# Nanobody substitutions at the surface of YtxJ

The target was YtxJ, a bacillithiol system protein from Luteitalea, and the sequence used may represent one domain of it. The site spanned an acidic helix, the loop following it, and a second helix near the C-terminus.

Target sequence: MRVLTSLDALEAALASAASDPVLFFKHSETCGMSLQAHEEMRDLVADPEWPVPVYLVSVQASRPVSNAMAARFGVRHASPQVLLVRDGAVQWHTSHLAITVGAIHAAVNA

Starting nanobody (VHH): QVQLQESGGGLVQAGGSLRLSCAASGNSISRYTMGWYRQAPGKEREFVAAISRRGSAGYADSVKGRFTISRDNAKNTVYLQMNSLKPEDTAVYYCASGYRKYWGQGTQVTVSS

This is the structural model for those sequences.
């Protein structure tokens, strides 16, 4: 997973998603559901054949980036939250305990 | 470098059950998310189910509550338990690894009314 800590990094990640999908993961280090979601995301990218980039945003350490994502995507903030983005638009999102490798695979394959 | 072979397909009456197996060889599947896909005649291959390395499963809406994916890493095998089968489930079922990089040859499932 790649960590986003600035608005410039967010824009670069979005530019890279013009033709290919990317995943954004909002994470809170103090939330138990967020720890469980983080383990699911680590398991996702541990597959050596997984080709979709995953960007991690710490809600507490990078609050401006987290706020900008909610504003830019028009999707209500949640923590933890995963968003699938293609062509600058959110195609799918989920949050809390629904964040699983299986759900992400289903969304990417839809 | 992973080779996949499906088995367990066949003819079954609507409402029946069938269990598919996917045997892997050439390399261990323990590091991969594994999945099942299906293709009906004249249609595109569609997602059915996936299971993570640690057992987290996801399903297409059309099969939720009826199908169960599981894995046995010691046997290098993935399973699809299909219950409450419908004629609409008739298809060739494919096992896949990774992000759809390695595919099996498929096994035919036919559900008669």

All structures and effects on binding described here came from computation, not measurement. Residues are numbered sequentially along each chain, without an antibody numbering scheme, and CDR1 to CDR3 are the nanobody's binding loops. Every substitution was made in the nanobody. Each mutant was built from and compared with the parent, the best design at that point, which stayed in place unless a replacement is noted.

## CDR contacts along the two helices

The mutant p.Arg100Tyr + p.Lys101Asn was a much poorer predicted binder. In the parent's CDR3, Arg100 hydrogen-bonded to the target's Asn109, and Lys101 formed a salt bridge with the target's Glu49. The mutant could not be placed reliably. Removing two positive charges beside an acidic surface was a plausible cause, though their effects were not separated.

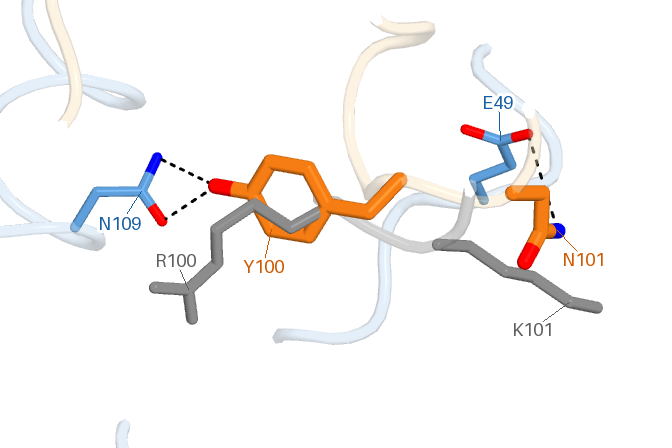
The p.Arg100Tyr + p.Lys101Asn substitutions near target Glu49 and Asn109, with old side chains gray, new ones orange and target residues blue. Throughout, dashed lines are the polar contacts of just the one model drawn; only those that persist from model to model count as bonds in the text.

With p.Thr33Val + p.Gly58Pro, predicted binding was greatly reduced. Thr33 in CDR1 had made a backbone hydrogen bond with target Asp47 and rested against target His105, while Gly58 in CDR2 only grazed target Gly102 and Ala103. No dependable complex emerged. Valine lacks threonine's hydroxyl and proline restricts the backbone, so either could have been responsible.

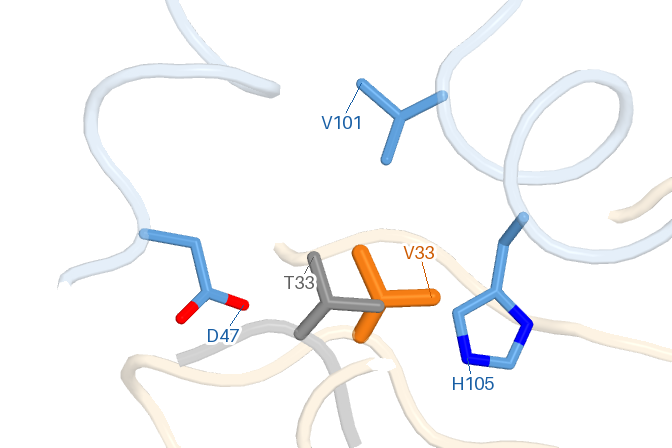
The p.Thr33Val substitution with target Asp47, Val101 and His105.

The single substitution p.Arg53Lys was predicted to be deleterious. Arg53 in CDR2 had lain against the target's Asp43 and formed a salt bridge with it, whereas the lysine mutant's position was uncertain. Since both residues are positive, arginine's reach and its broad, hydrogen-bonding guanidinium group probably mattered beyond charge alone.

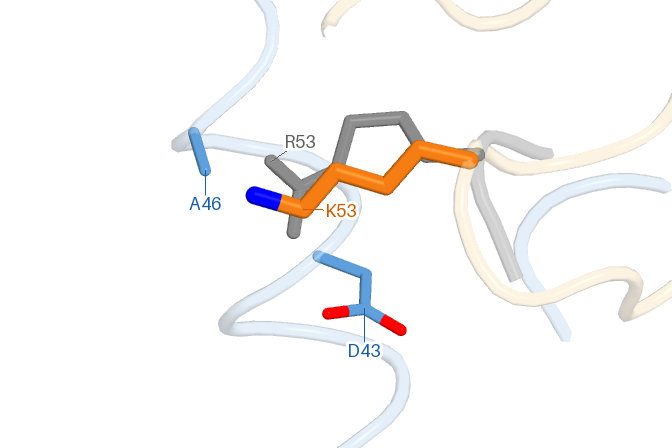
The p.Arg53Lys substitution beside target Asp43 and Ala46.

## Around the target's Trp50 and His105

Predicted binding was far weaker for p.Arg31Thr + p.Tyr99Leu. Arg31 in CDR1 had touched target Pro48, and Tyr99 in CDR3 had nestled against target Trp50, Pro51 and Val108. The modelling found no trustworthy arrangement. Leucine is hydrophobic but lacks tyrosine's flat ring and hydroxyl, which may have hurt alongside the lost arginine.

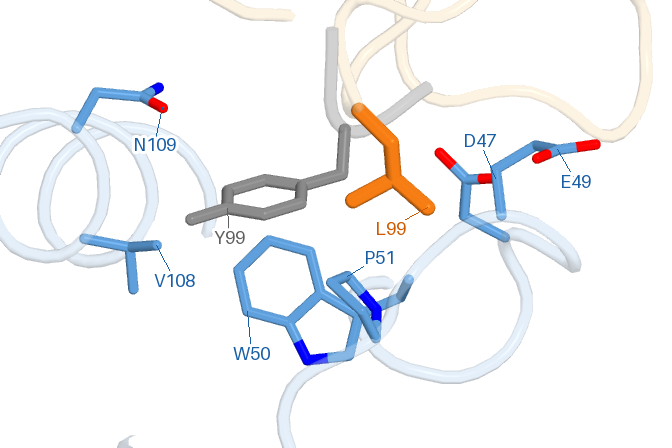
The p.Tyr99Leu substitution among target residues including Trp50, Pro51 and Val108.

The pair p.Ala50Thr + p.Ser52His was predicted to be strongly deleterious. Both positions lay in CDR2, where Ala50 met target His105 and Ser52 hydrogen-bonded to target Asp43 while touching target Val101. The mutant had no well-defined binding mode, perhaps because larger side chains crowded a close approach to the helices.

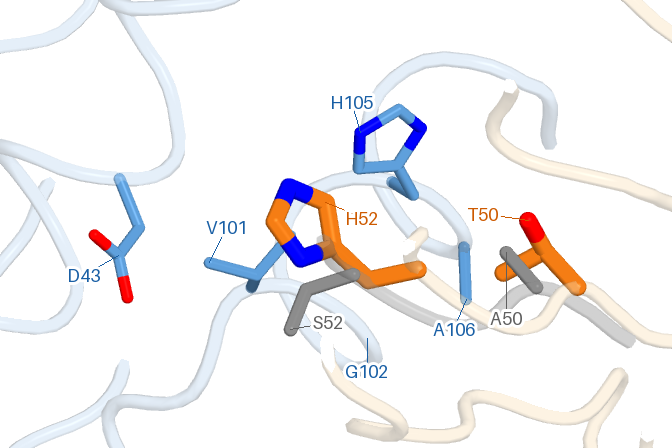
The p.Ala50Thr + p.Ser52His substitutions near target Asp43, Val101 and His105.

The mutant p.Ala50Gly + p.Tyr102Arg was a better predicted binder and became the parent. Gly50 kept little of alanine's contact with target His105. In CDR3, Tyr102 had only brushed target Glu49, but Arg102 formed a salt bridge with it, while the bridge from the nanobody's Lys101 disappeared. The nanobody's Tyr99 also gained contact with target Asn109. The added positive charge plausibly suited the acidic loop, although neither substitution was tested alone.

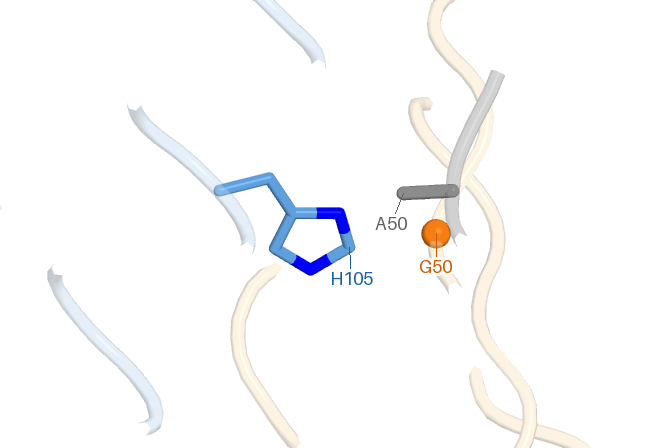
The p.Ala50Gly substitution opposite target His105.

## CDR2 and CDR3 beside the target's loops

With p.Ser56Gly, predicted binding was improved, and the substitution was carried forward. Ser56 in CDR2 had hydrogen-bonded to the backbone of target Gly102, and Gly56 bonded to that residue backbone to backbone. The nanobody's Ser52 gained a hydrogen bond to target Glu40, and its Arg53 and Arg54 gained packing against target Asp43 and Glu39, respectively. Its Tyr32 lost contact with the acidic loop. Removing the side chain apparently let CDR2 settle closer to the helices.

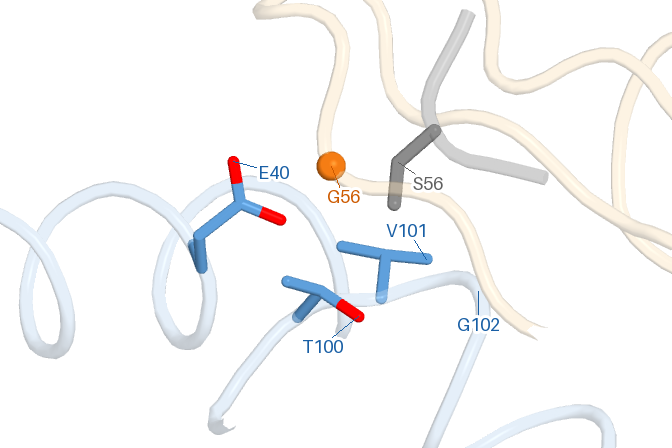
The p.Ser56Gly substitution with target Glu40, Thr100, Val101 and Gly102.

The substitution p.Gly98Arg was predicted to be beneficial and was also kept. Gly98 in CDR3 had scarcely reached target Asp47, whereas Arg98 lay against it, and the neighbouring Tyr99 gained contact with target Glu49. A long, positive side chain probably filled open space while complementing the loop's charge, although it formed no salt bridge in this model.

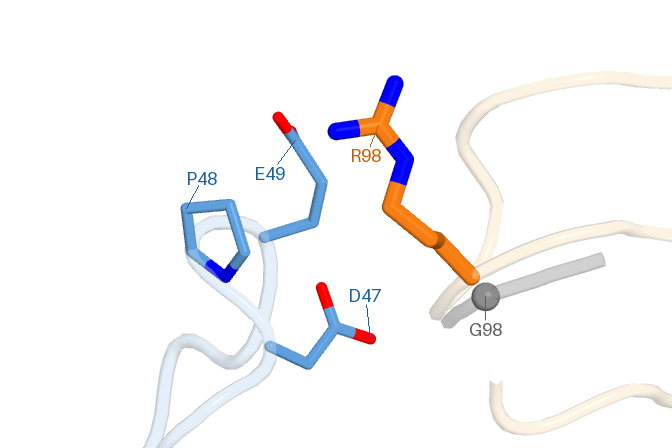
The p.Gly98Arg substitution beside target Asp47, Pro48 and Glu49.

For p.Ala57Thr, predicted binding was much weaker. Ala57 in CDR2 had used its backbone to hydrogen-bond with target Thr100, and the mutant could not be docked with confidence. Threonine has the same backbone groups, so its branched side chain may have disturbed the close fit that the bond required.

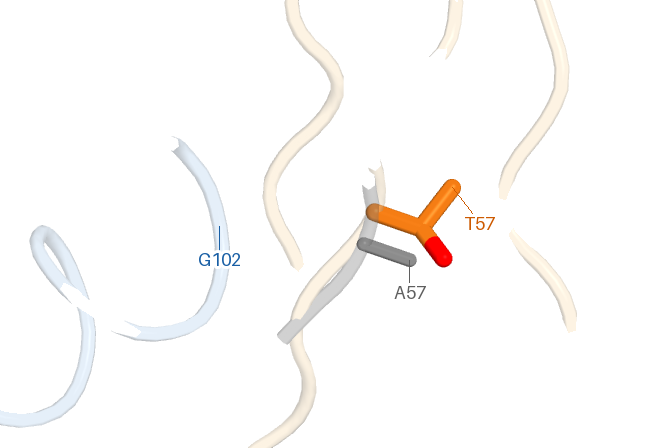
The p.Ala57Thr substitution near target Gly102.

## The acidic loop and the C-terminal helix

The mutant p.Tyr59Phe + p.Tyr99Phe was a far poorer predicted binder. Tyr59 in CDR2 had been only a marginal neighbour of target Ala106. Tyr99, however, contacted target Glu49, Trp50, Pro51 and His105, made a backbone hydrogen bond with target Asp47, and hydrogen-bonded to target Asn109. No reliable complex was obtained. Both rings lost their hydroxyls, and the loss at position 99 seemed the likelier cause, though it was not isolated.

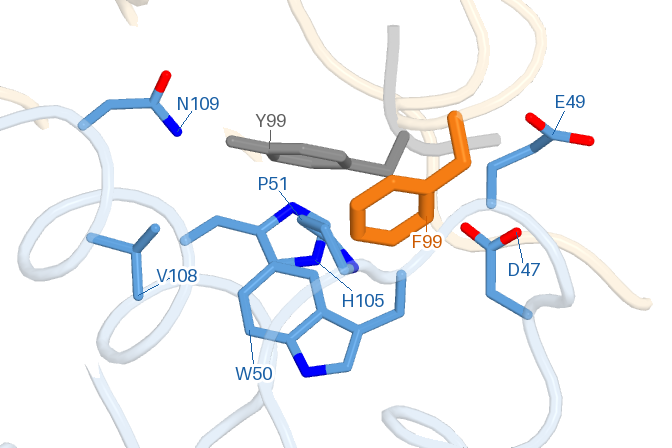
The p.Tyr99Phe variant laid onto the parent's pose, with target Trp50, Pro51, His105 and Asn109.

Predicted binding was sharply reduced by p.Thr33Ser. In this parent, Thr33 sat against the target's Val101 and His105, and the serine mutant's orientation was unresolved. Serine keeps the hydroxyl but lacks a methyl group, suggesting that it was too small to maintain the packing.

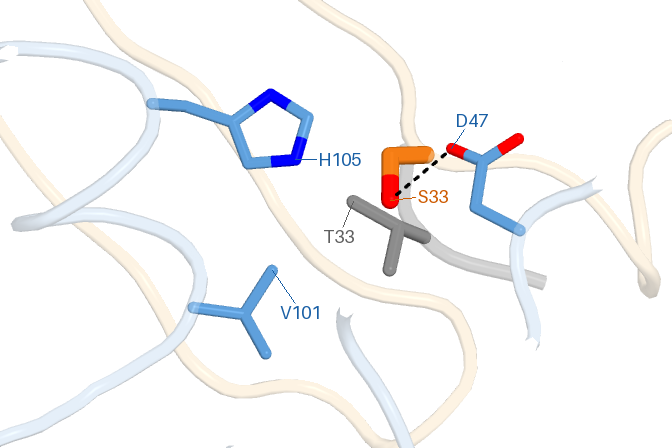
The p.Thr33Ser substitution with target Asp47, Val101 and His105.

With p.Thr33Asn + p.Gly50Ala, predicted binding was stronger, making this mutant the parent. Asn33 retained threonine's contact with target Val101 and gave up target His105, instead touching target Asp43 and hydrogen-bonding to its backbone. The restored Ala50 covered His105, where Gly50 had merely skimmed target Gly102. The nanobody's Arg98 gained contact with target Pro48, while its Lys101 lost a salt bridge to target Glu49 that had re-formed earlier. The amide and methyl group may have worked together, one supplying a polar bond and the other packing.

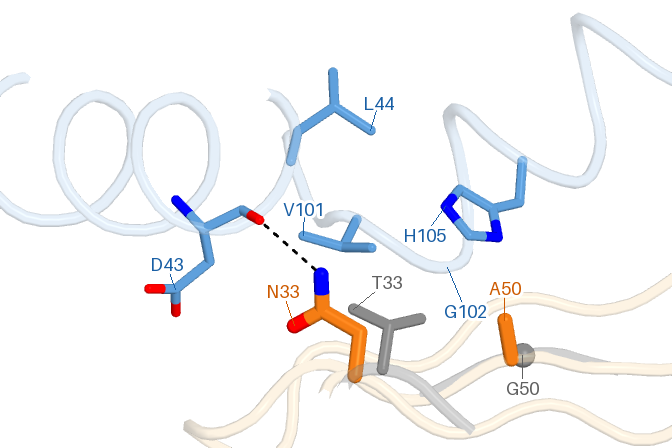
The p.Thr33Asn + p.Gly50Ala substitutions near target Asp43, Val101 and His105.

The combination p.Ala50Lys + p.Arg98Ser was predicted to be highly deleterious. The parent's Ala50 fitted against target His105, and its Arg98 stretched along target Asp47, Pro48 and Glu49. The mutant found no convincing placement. Lysine may have been too long for the first position, and serine too short and uncharged for the second.

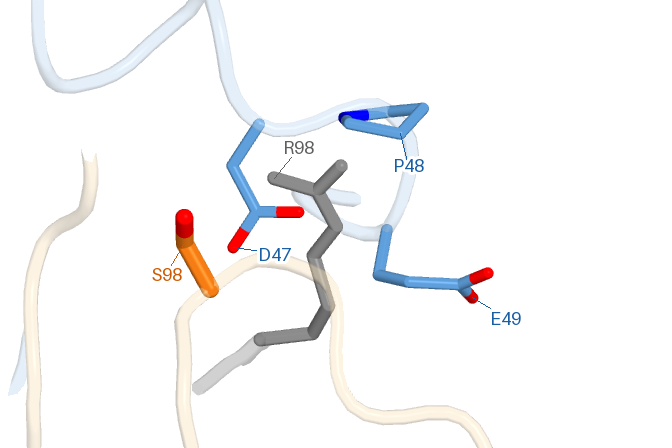
The p.Arg98Ser variant laid onto the parent's pose, beside target Asp47, Pro48 and Glu49.

## Where CDR2 and CDR3 met the helices

The mutant p.Gly56Gln was a much poorer predicted binder. Gly56 had formed the main-chain hydrogen bond with target Gly102, and with glutamine the complex was no longer modelled with confidence. A side chain probably obstructed this close meeting of backbones.

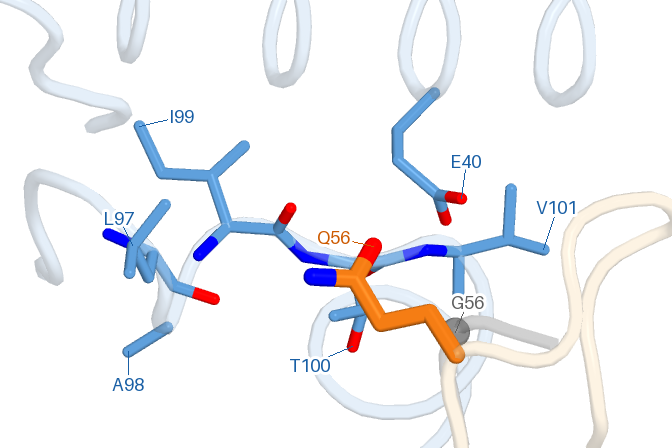
The p.Gly56Gln variant laid onto the parent's pose, near target Glu40, Thr100 and Val101.

With p.Ser52Trp, predicted binding was greatly reduced. Ser52 had hydrogen-bonded to target Glu40 while touching target Val101, and the mutant yielded no credible arrangement. The bulky indole probably could not fit where a small hydroxyl had, consistent with the earlier histidine-containing mutant.

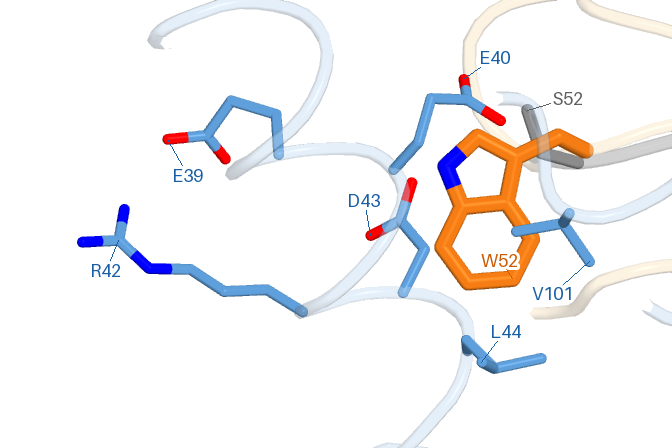
The p.Ser52Trp variant laid onto the parent's pose, among target Glu39, Glu40, Asp43 and Val101.

Predicted binding was far weaker for p.Arg98Leu + p.Tyr99Phe. Arg98 had lined the target's acidic loop, and Tyr99 had spanned that loop and the C-terminal helix, hydrogen-bonding to target Asn109. How the mutant would sit was unclear. Losing the charge, the hydroxyl or both may have left these polar target residues poorly matched.

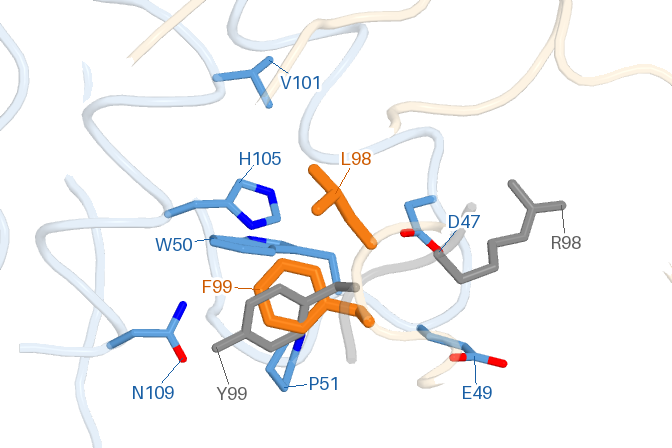
The p.Arg98Leu + p.Tyr99Phe substitutions with target Asp47, Glu49, Trp50 and Asn109.

The reversion p.Gly56Ser was predicted to be strongly deleterious. In place of the parent's backbone bond between Gly56 and target Gly102, no reliable interface was found. Earlier designs had accommodated serine, so the fit that developed around glycine may have left less room for it.

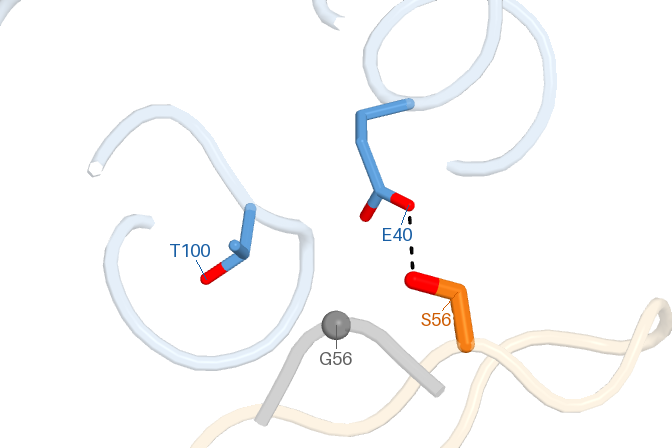
The p.Gly56Ser substitution near target Glu40 and Thr100.

The mutant p.Ala50Pro + p.Tyr99Trp was a far poorer predicted binder. Ala50 and Tyr99 had both touched target His105, with Tyr99 also reaching target Trp50, Pro51 and Asn109. The predicted placement was too uncertain to interpret. Proline could have distorted the nanobody's strand, while tryptophan's larger ring system could not be expected to reproduce tyrosine's fit.

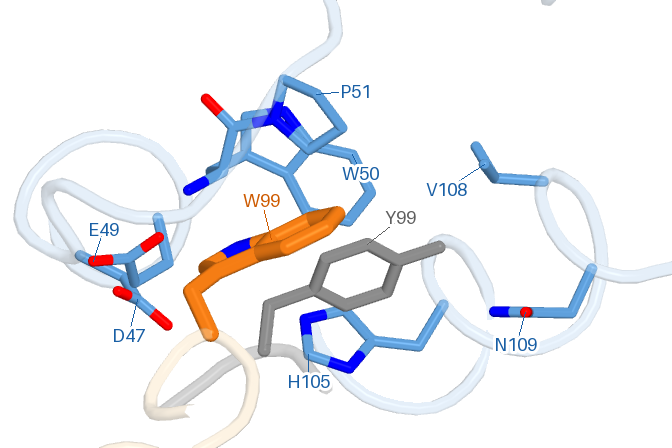
The p.Tyr99Trp variant laid onto the parent's pose, with target Trp50, Pro51, His105 and Asn109.

For p.Asn33Thr + p.Gly56Ser, predicted binding was greatly reduced. Thr33 lay against target Val101 and His105 but lacked asparagine's bond to the backbone of target Asp43. Ser56 exchanged glycine's bond to target Gly102 for one to target Glu40, and touched target Thr100. The nanobody's Ser52 lost its own bond to Glu40, and its Arg54 lost both packing and a salt bridge with target Glu39. Its Arg98 gained salt bridges with target Asp47 and Glu49, but these apparently did not offset the losses along the helices.

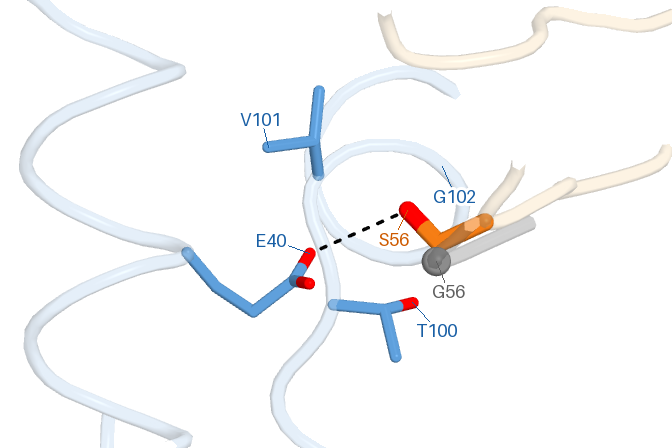
The p.Gly56Ser substitution with target Glu40, Thr100, Val101 and Gly102.

## The interface as a whole

The best design carried p.Thr33Asn + p.Ser56Gly + p.Gly98Arg + p.Tyr102Arg, with position 50 back at alanine. It was a far better predicted binder than the starting nanobody, and its interface was modelled with confidence.

Final nanobody: QVQLQESGGGLVQAGGSLRLSCAASGNSISRYNMGWYRQAPGKEREFVAAISRRGGAGYADSVKGRFTISRDNAKNTVYLQMNSLKPEDTAVYYCASRYRKRWGQGTQVTVSS

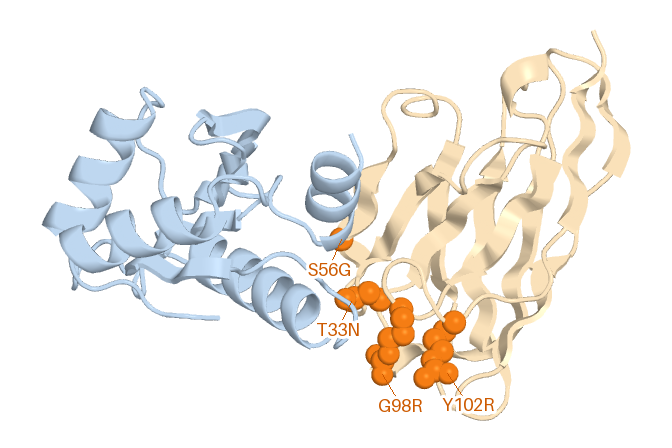
The final complex, with the target pale blue, the nanobody pale orange and side chains that differ from the start as orange spheres.

The predictions favored positive side chains facing the target's acidic patches. The nanobody's Arg53 and Arg54 formed salt bridges on the helix bearing target Glu39 and Asp43, and lysine was a poorer substitute at position 53. Its Arg98 covered target Asp47 to Glu49, supported by its Lys101. The nanobody's Arg102 was not among the final contacts, so its contribution remained uncertain.

Near the target's Thr100 to His105, the models favored small CDR2 residues: Gly56 and Ala57 for backbone hydrogen bonds, Ser52 to bond with target Glu40, and Ala50 against His105, although glycine was also accommodated at position 50. In CDR1, Asn33 reached the backbone of target Asp43 when paired with Ala50.

The nanobody's Tyr99 linked target Trp50 and Pro51 to target His105 and Asn109, with its Arg100 and framework Phe47 adding contacts on that helix. Every mutant replacing Tyr99 was predicted to be much poorer, though each carried a second substitution. Overall, the predictions favored keeping this tyrosine and the positive charges, and avoiding added bulk at nanobody positions 50, 52, 56 and 57.